The target is an archaeal HK97 gp10 family phage protein.

Target sequence: MYNWEDRVFRYGRGKIMISAETFRDAYRIIKESARNGNYIYYSEVMDKLKRLGHRKINRGTIGGIVGEVSIMVANSTNPSVYPSAIVVKKNSIEPGKGFWGLDRGTNPPSMVPPDKRREALSEYQETVFSRVDEW

Starting nanobody, numbered sequentially along the chain: QVQLVESGGGLVQAGGSLRLSCAASGFSISNYSMHWYRQAPGKEREWVAAISNDGSTTHYADSVKGRFTISRDNAKNTVYLQMNSLKPEDTAVYYCNVSGWTSGGNYFDYWGQGTQVTVSA

In silico complex, binder last:
Amino acid sequence: MYNWEDRVFRYGRGKIMISAETFRDAYRIIKESARNGNYIYYSEVMDKLKRLGHRKINRGTIGGIVGEVSIMVANSTNPSVYPSAIVVKKNSIEPGKGFWGLDRGTNPPSMVPPDKRREALSEYQETVFSRVDEW
Amino acid sequence: QVQLVESGGGLVQAGGSLRLSCAASGFSISNYSMHWYRQAPGKEREWVAAISNDGSTTHYADSVKGRFTISRDNAKNTVYLQMNSLKPEDTAVYYCNVSGWTSGGNYFDYWGQGTQVTVSA
């Protein structure tokens, strides 16, 4: 059980609040996909969050939302699991570039050399699926 | 604003040594992995080394393993690259890089302007 909190995201010159419930529901959406053995597109996570009534869900916020899910889970698992590894760009099985900026947990993506990222991604994704009952 | 400034480049004979510095301002490096890249004329930029936020883990490109050492001093907000046993193939502009997430949920990817290293035969 995770203690999700409201977060203030910076957006241009302004600030927007992303609710704890938004992070919780993003986590649940990603976990359900993982239980089914499926990758999920950023657009699908956004659409599901919008259907649940969450606001401020767009291309500018979704990366930070799924990144926060990974930070929470990675800090609570050992070795760390990074659920956003299975949130992928359309027409690929790869997450966005922001995945490789995650600096938390026991084996953070930020430390993976660029020429090793394709191989490492496979392992990150496999742990999301195979350890779904642990996170 | 966020800035990375590399220094310490220069002309050196093969077999020599140089120490590069990357001074960061506008953010604290203590929360982030830091990287060095290089780009030789007419070639694509290539990754050289990485160091974890607390310095406990380092990784190197095969072409520099055993010759280069990345280190950090978080109190000085600075990352270093000690380059020993330099070869003409190491001639390049060297860049410091950080990418990650702010506390405000924004992805960032910052690069310095680079410092030239030239290794003569």

All structures and binding effects described here are computed predictions, not measurements.

What does H59Y do in the nanobody's CDR2, where His59 rests against target Met111 and hydrogen-bonds to its backbone? The variant scores far below the starting design, which remains the incumbent. No reliable pose emerges, so it is only an inference that the longer tyrosine fits poorly beside Met111.

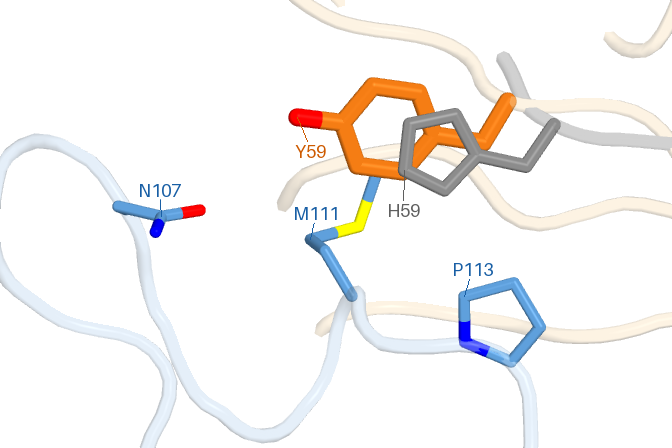
H59Y near target Asn107, Met111 and Pro113, with the old side chain gray, the new one orange and target residues blue. Only one of the repeated predictions is pictured each time, with dashes for its possible hydrogen bonds; some don't hold up in repeat predictions, and the text doesn't count them.

How does I51E+N53D fare, given that CDR2's Ile51 only grazes target Met111, and Asn53 grazes target Asp103 and Arg104? It ranks far lower, with no dependable pose. Position 51 usually faces a nanobody's core, where charge is costly, and Asp53 might repel Asp103, but either mutation could be responsible.

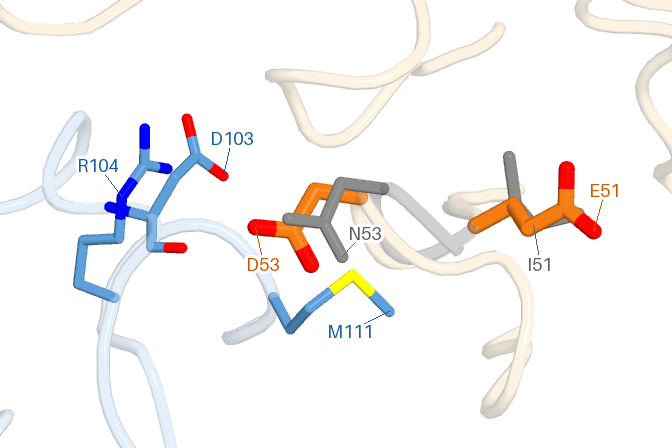
I51E+N53D laid onto the earlier design's pose, near target Asp103, Arg104 and Met111.

What happens with N53K+N106Q, which changes that same Asn53 along with CDR3's Asn106, a hydrogen-bond partner of the target's Arg10 backbone? The pair outperforms the incumbent in silico and is carried forward. Lys53 bonds to the target's Asp103 backbone, while Gln106 keeps the Arg10 bond and adds packing there. The longer side chains may offset the like charge of nearby target Arg104 and the loss of bonds from binder Asn31 and His59, though neither can be credited alone.

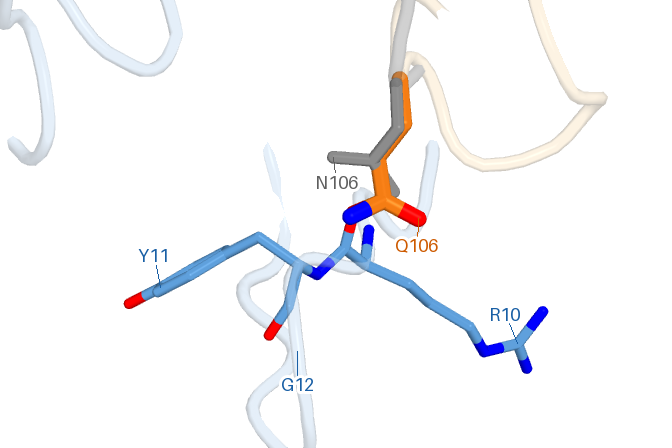
N106Q beside target Arg10, Tyr11 and Gly12.

What is the effect of G100P in CDR3, where Gly100 lightly brushes target Gly101? The predicted effect is strongly negative. Pro100 makes the same faint contact, but binder Trp101, Ser103 and Gly104 lose their hydrogen bonds to target Gly98, Arg7 and Arg10, respectively. Trp101 picks up target Ile71 and Leu102, suggesting that the rigid proline reshapes the loop.

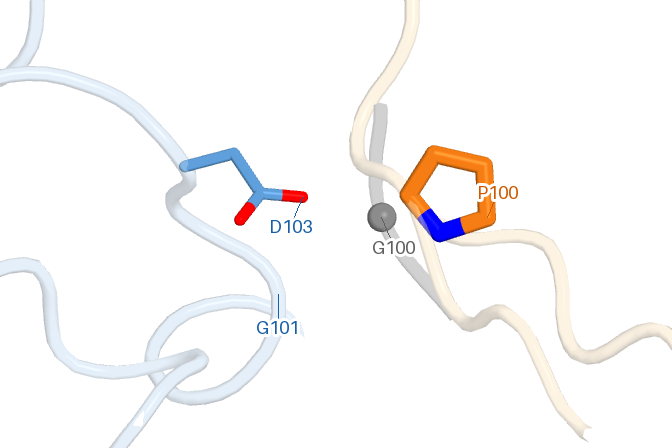
G100P near target Gly101 and Asp103.

How does G100I+G104Y compare, replacing that glycine and CDR3's Gly104, which pairs backbone to backbone with target Arg10? It scores far below the incumbent. Tyr104 retains the pairing and lies against target Val8, Phe9 and Arg10, while Ile100 makes no lasting contact. The added packing does not explain the result; the loop may need a glycine's flexibility at position 100.

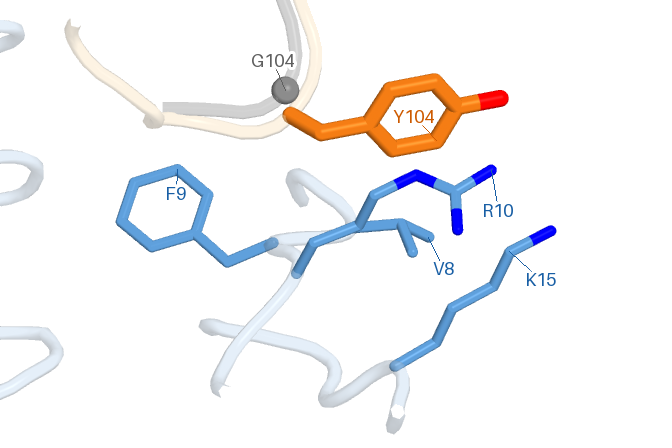
G104Y beside target Val8, Phe9, Arg10 and Lys15.

What follows from W101F+G105M in CDR3? Trp101 lies against target Gly63, Gly64, Gly98 and Gly101 and bonds to the Gly98 backbone, while binder Gly105 skims target Phe9 and Gly64. The variant underperforms badly in silico. Phe101 packs only on target Leu102, and binder Lys53 and Ser103 lose their hydrogen bonds. Met105 reaches target Arg7, Phe9, Phe23, Gly64 and Glu68, but this apparently cannot replace the tryptophan's fit, or itself displaces the loop.

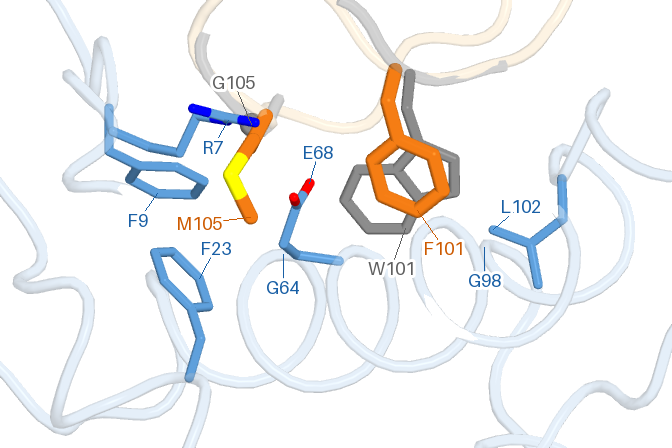
W101F+G105M among target Arg7, Phe9, Phe23, Gly64, Glu68, Gly98 and Leu102.

And W101S, which puts a small polar residue where the binder's tryptophan covers those glycines? It ranks far lower. Ser101 hardly reaches target Gly98 and Gly101, and the binder's backbone bonds to target Arg7 and Arg10 disappear. Glycines leave helix backbone exposed for a broad, flat ring, which probably also steadies the rest of CDR3.

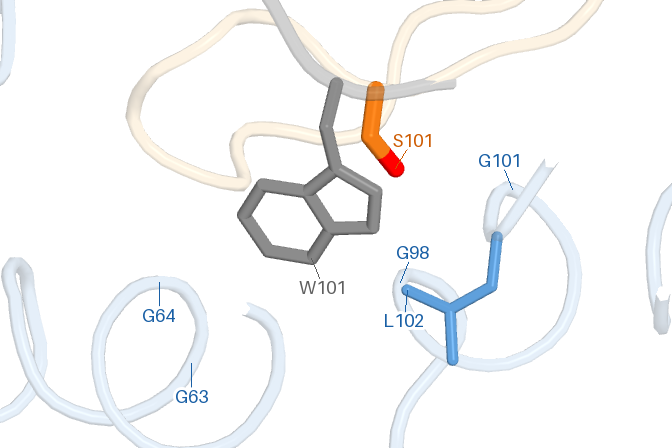
W101S near target Gly63, Gly64, Gly98, Gly101 and Leu102.

Where does I51V+Y107H land, when the binder's Ile51 grazes target Met111 and CDR3's Tyr107 leans on target Lys97 and Gly98? It scores far below the incumbent. Both replacements keep those contacts, although binder Lys53 loses its bond to target Asp103. Smaller side chains may support the loops less well, but the contacts say little about so large a drop.

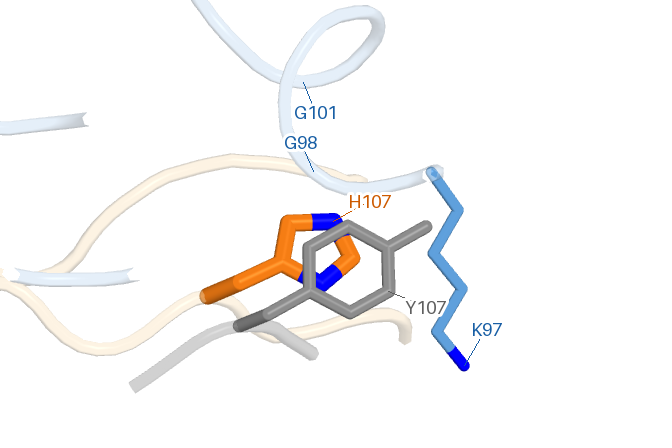
Y107H beside target Lys97, Gly98 and Gly101.

What comes of G100T+G104L, at the CDR3 glycines that brush target Gly101 and pair with target Arg10? The predicted effect is strongly negative. Leu104 keeps the pairing and packs on Arg10, Thr100 remains marginal, and binder Lys53 again loses its bond. As with proline and isoleucine, a side chain at position 100 may strain the loop, though the leucine could contribute.

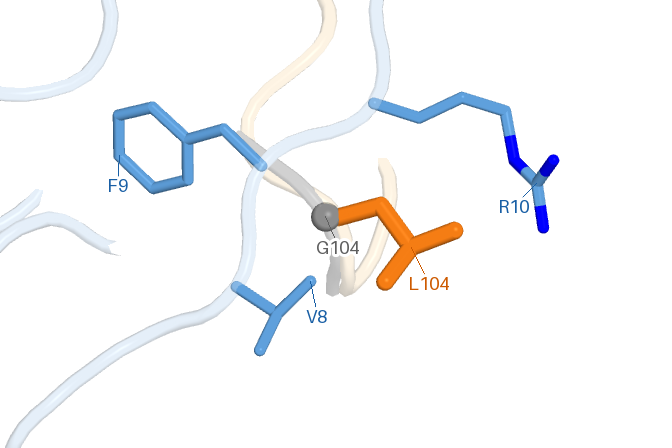
G104L next to target Val8, Phe9 and Arg10.

How does Q106N+Y107F perform, with the binder's Gln106 bonded to and packed on target Arg10, and Tyr107 against target Lys97 and Gly98? It underperforms the incumbent in silico. The shorter amide and the ring without its hydroxyl preserve all these contacts, leaving the decline unexplained.

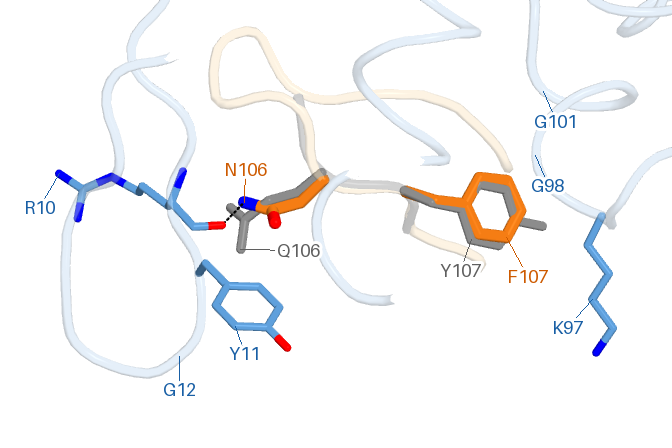
Q106N+Y107F with target Arg10, Tyr11, Gly12, Lys97, Gly98 and Gly101.

What does G104E do, where the binder's glycine offers target Arg10 only its backbone? This variant scores above the incumbent and replaces it. Glu104 keeps the backbone pairing, packs on target Phe9 and Arg10, and forms salt bridges with target Arg10 and Lys15. Matching these positive charges likely outweighs the loss of binder Gln106's hydrogen bond to Arg10.

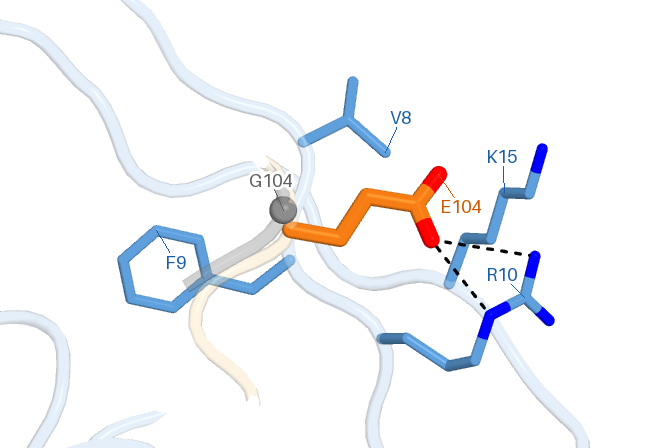
G104E beside target Val8, Phe9, Arg10 and Lys15.

What about Y32D+G100E, where CDR1's Tyr32 just touches target Asp103 and binder Gly100 brushes target Gly101? The design ranks far lower and finds no convincing pose. Both new acids could repel Asp103, and the loss of Gly100 may again matter, but these causes cannot be separated.

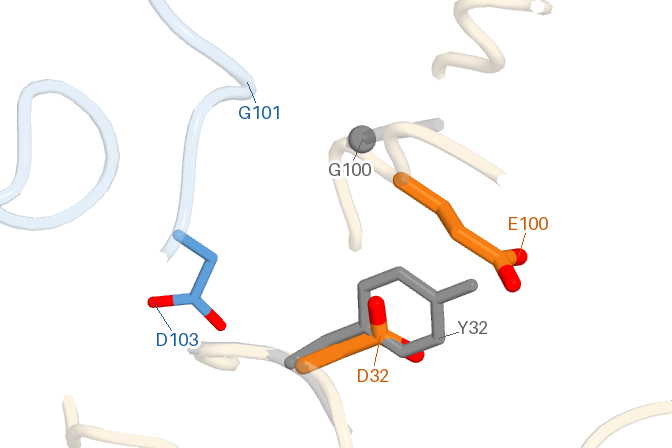
Y32D+G100E near target Gly101 and Asp103.

How does W101T fare in place of the binder's ring that covers the target glycines and bonds to Gly98? It underperforms by a wide margin in silico. Thr101 only skims target Gly98. The other contacts survive, which points to the missing tryptophan interactions themselves as the cost.

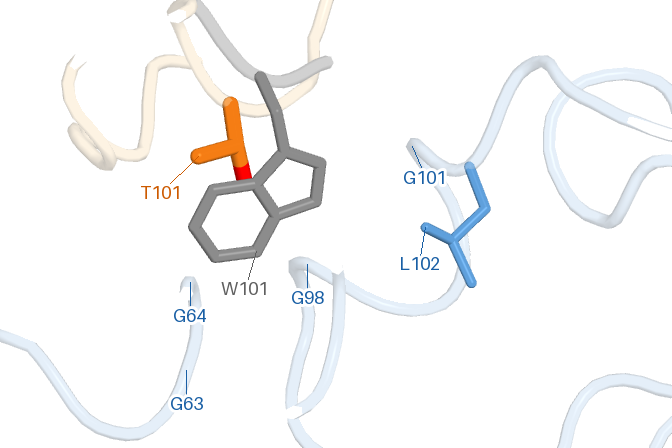
W101T near target Gly63, Gly64, Gly98, Gly101 and Leu102.

What results from E104Y+Y107E, exchanging the binder's glutamate at target Arg10 and Lys15 with its tyrosine at target Lys97 and Gly98? The predicted effect is strongly negative, and no trustworthy pose is found. Tyrosine cannot form the salt bridges, and glutamate lacks a ring to lay against the helix, so both mutations plausibly hurt.

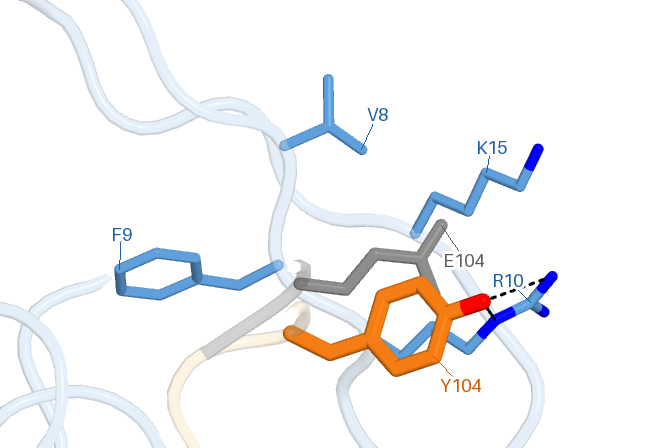
E104Y beside target Val8, Phe9, Arg10 and Lys15.

How does N31Y+A50M compare, when CDR1's Asn31 grazes target Asp103 and Arg104, and CDR2's Ala50 packs on target Met111? It scores below the incumbent. Tyr31 hardly engages, while Met50 extends to target Pro113, and binder His35 and Trp47 gain packing. However, binder Ser33 loses its hydrogen bonds to target Asp103 and Ser110, suggesting that the extra bulk shifts this side of the interface.

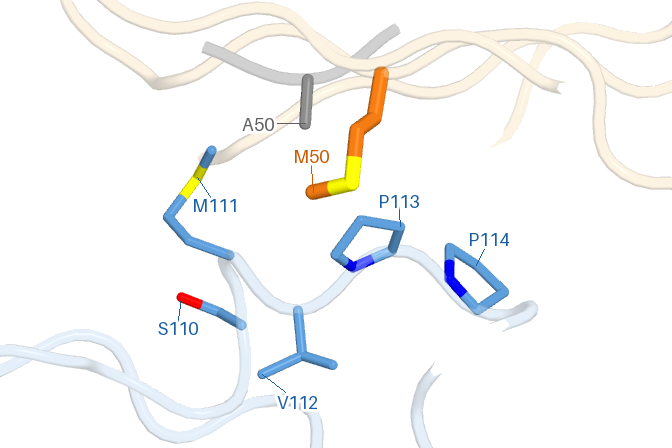
A50M near target Ser110, Met111, Val112, Pro113 and Pro114.

What does W101Y do, setting a different aromatic where the binder's tryptophan meets the target glycines? It ranks far lower. Tyr101 still covers target Gly63, Gly64 and Gly98, but loses target Gly101 and the bond to Gly98, and binder Lys53's bond goes too. The site seems to need tryptophan's full breadth and its ring NH.

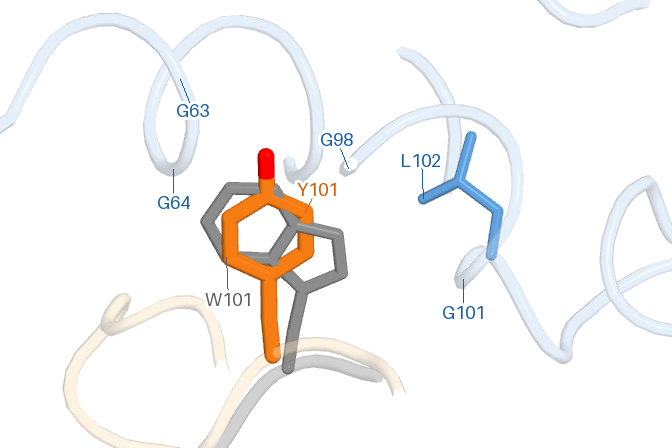
W101Y near target Gly63, Gly64, Gly98, Gly101 and Leu102.

What happens with E104P, where the binder's glutamate pairs with the target's Arg10 backbone and bridges to Arg10 and Lys15? The variant scores far below the incumbent. Pro104 sits against target Arg7 and Val8 instead, and binder Lys53 and Ser103 lose their hydrogen bonds. Proline has neither a charge nor a backbone NH, which probably undoes the pairing with this strand.

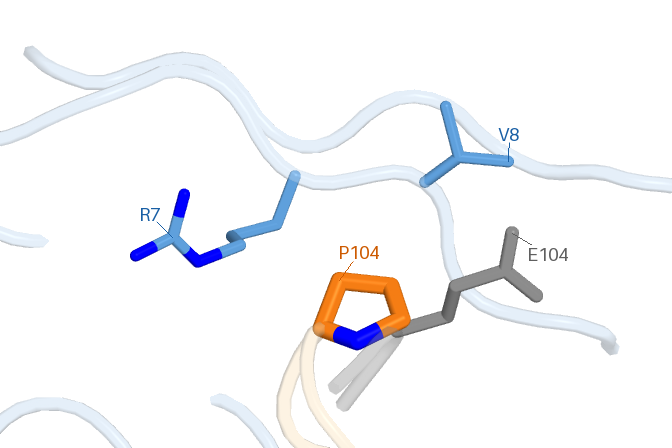
E104P near target Arg7 and Val8, with the old binder laid onto the new pose.

The best design overall carries N53K+G104E+N106Q. It ranks far higher than the start, and its interface is predicted with confidence.

Final sequence: QVQLVESGGGLVQAGGSLRLSCAASGFSISNYSMHWYRQAPGKEREWVAAISKDGSTTHYADSVKGRFTISRDNAKNTVYLQMNSLKPEDTAVYYCNVSGWTSEGQYFDYWGQGTQVTVSA

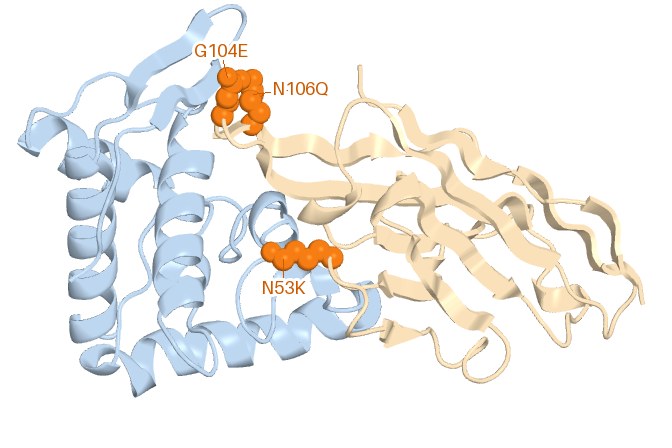
The whole final complex, with the target pale blue, the binder pale orange and side chains that differ from the start as orange spheres.

The predictions favor a CDR3 that lays Trp101 across the target's glycine-rich helical surface, with Tyr107 against target Lys97 and Gly98. Along the target's strand, they favor backbone hydrogen bonds from binder positions 103 and 104, and an acid at 104 to meet Arg10 and Lys15. The long polar Lys53 and Gln106 are favored as a pair.

Elsewhere, the modelled binder uses small Ser33 to bond with target Asp103 and Ser110, and His35 to bond with the Ser110 backbone. Its Ala50, Ser52, Thr57 and His59 surround target Met111, while the framework aromatics Tyr37 and Trp47 pack on Pro114, the latter also on Pro113.

The predictions argue against replacing binder Trp101 or Gly100, and against proline at 104 or tyrosine at 59. More tentatively, since those mutations came in pairs, they disfavor changing Tyr107, enlarging Ala50 and placing acids near target Asp103. Extra packing appears to be a poor trade when it costs the hydrogen bonds that position the loops.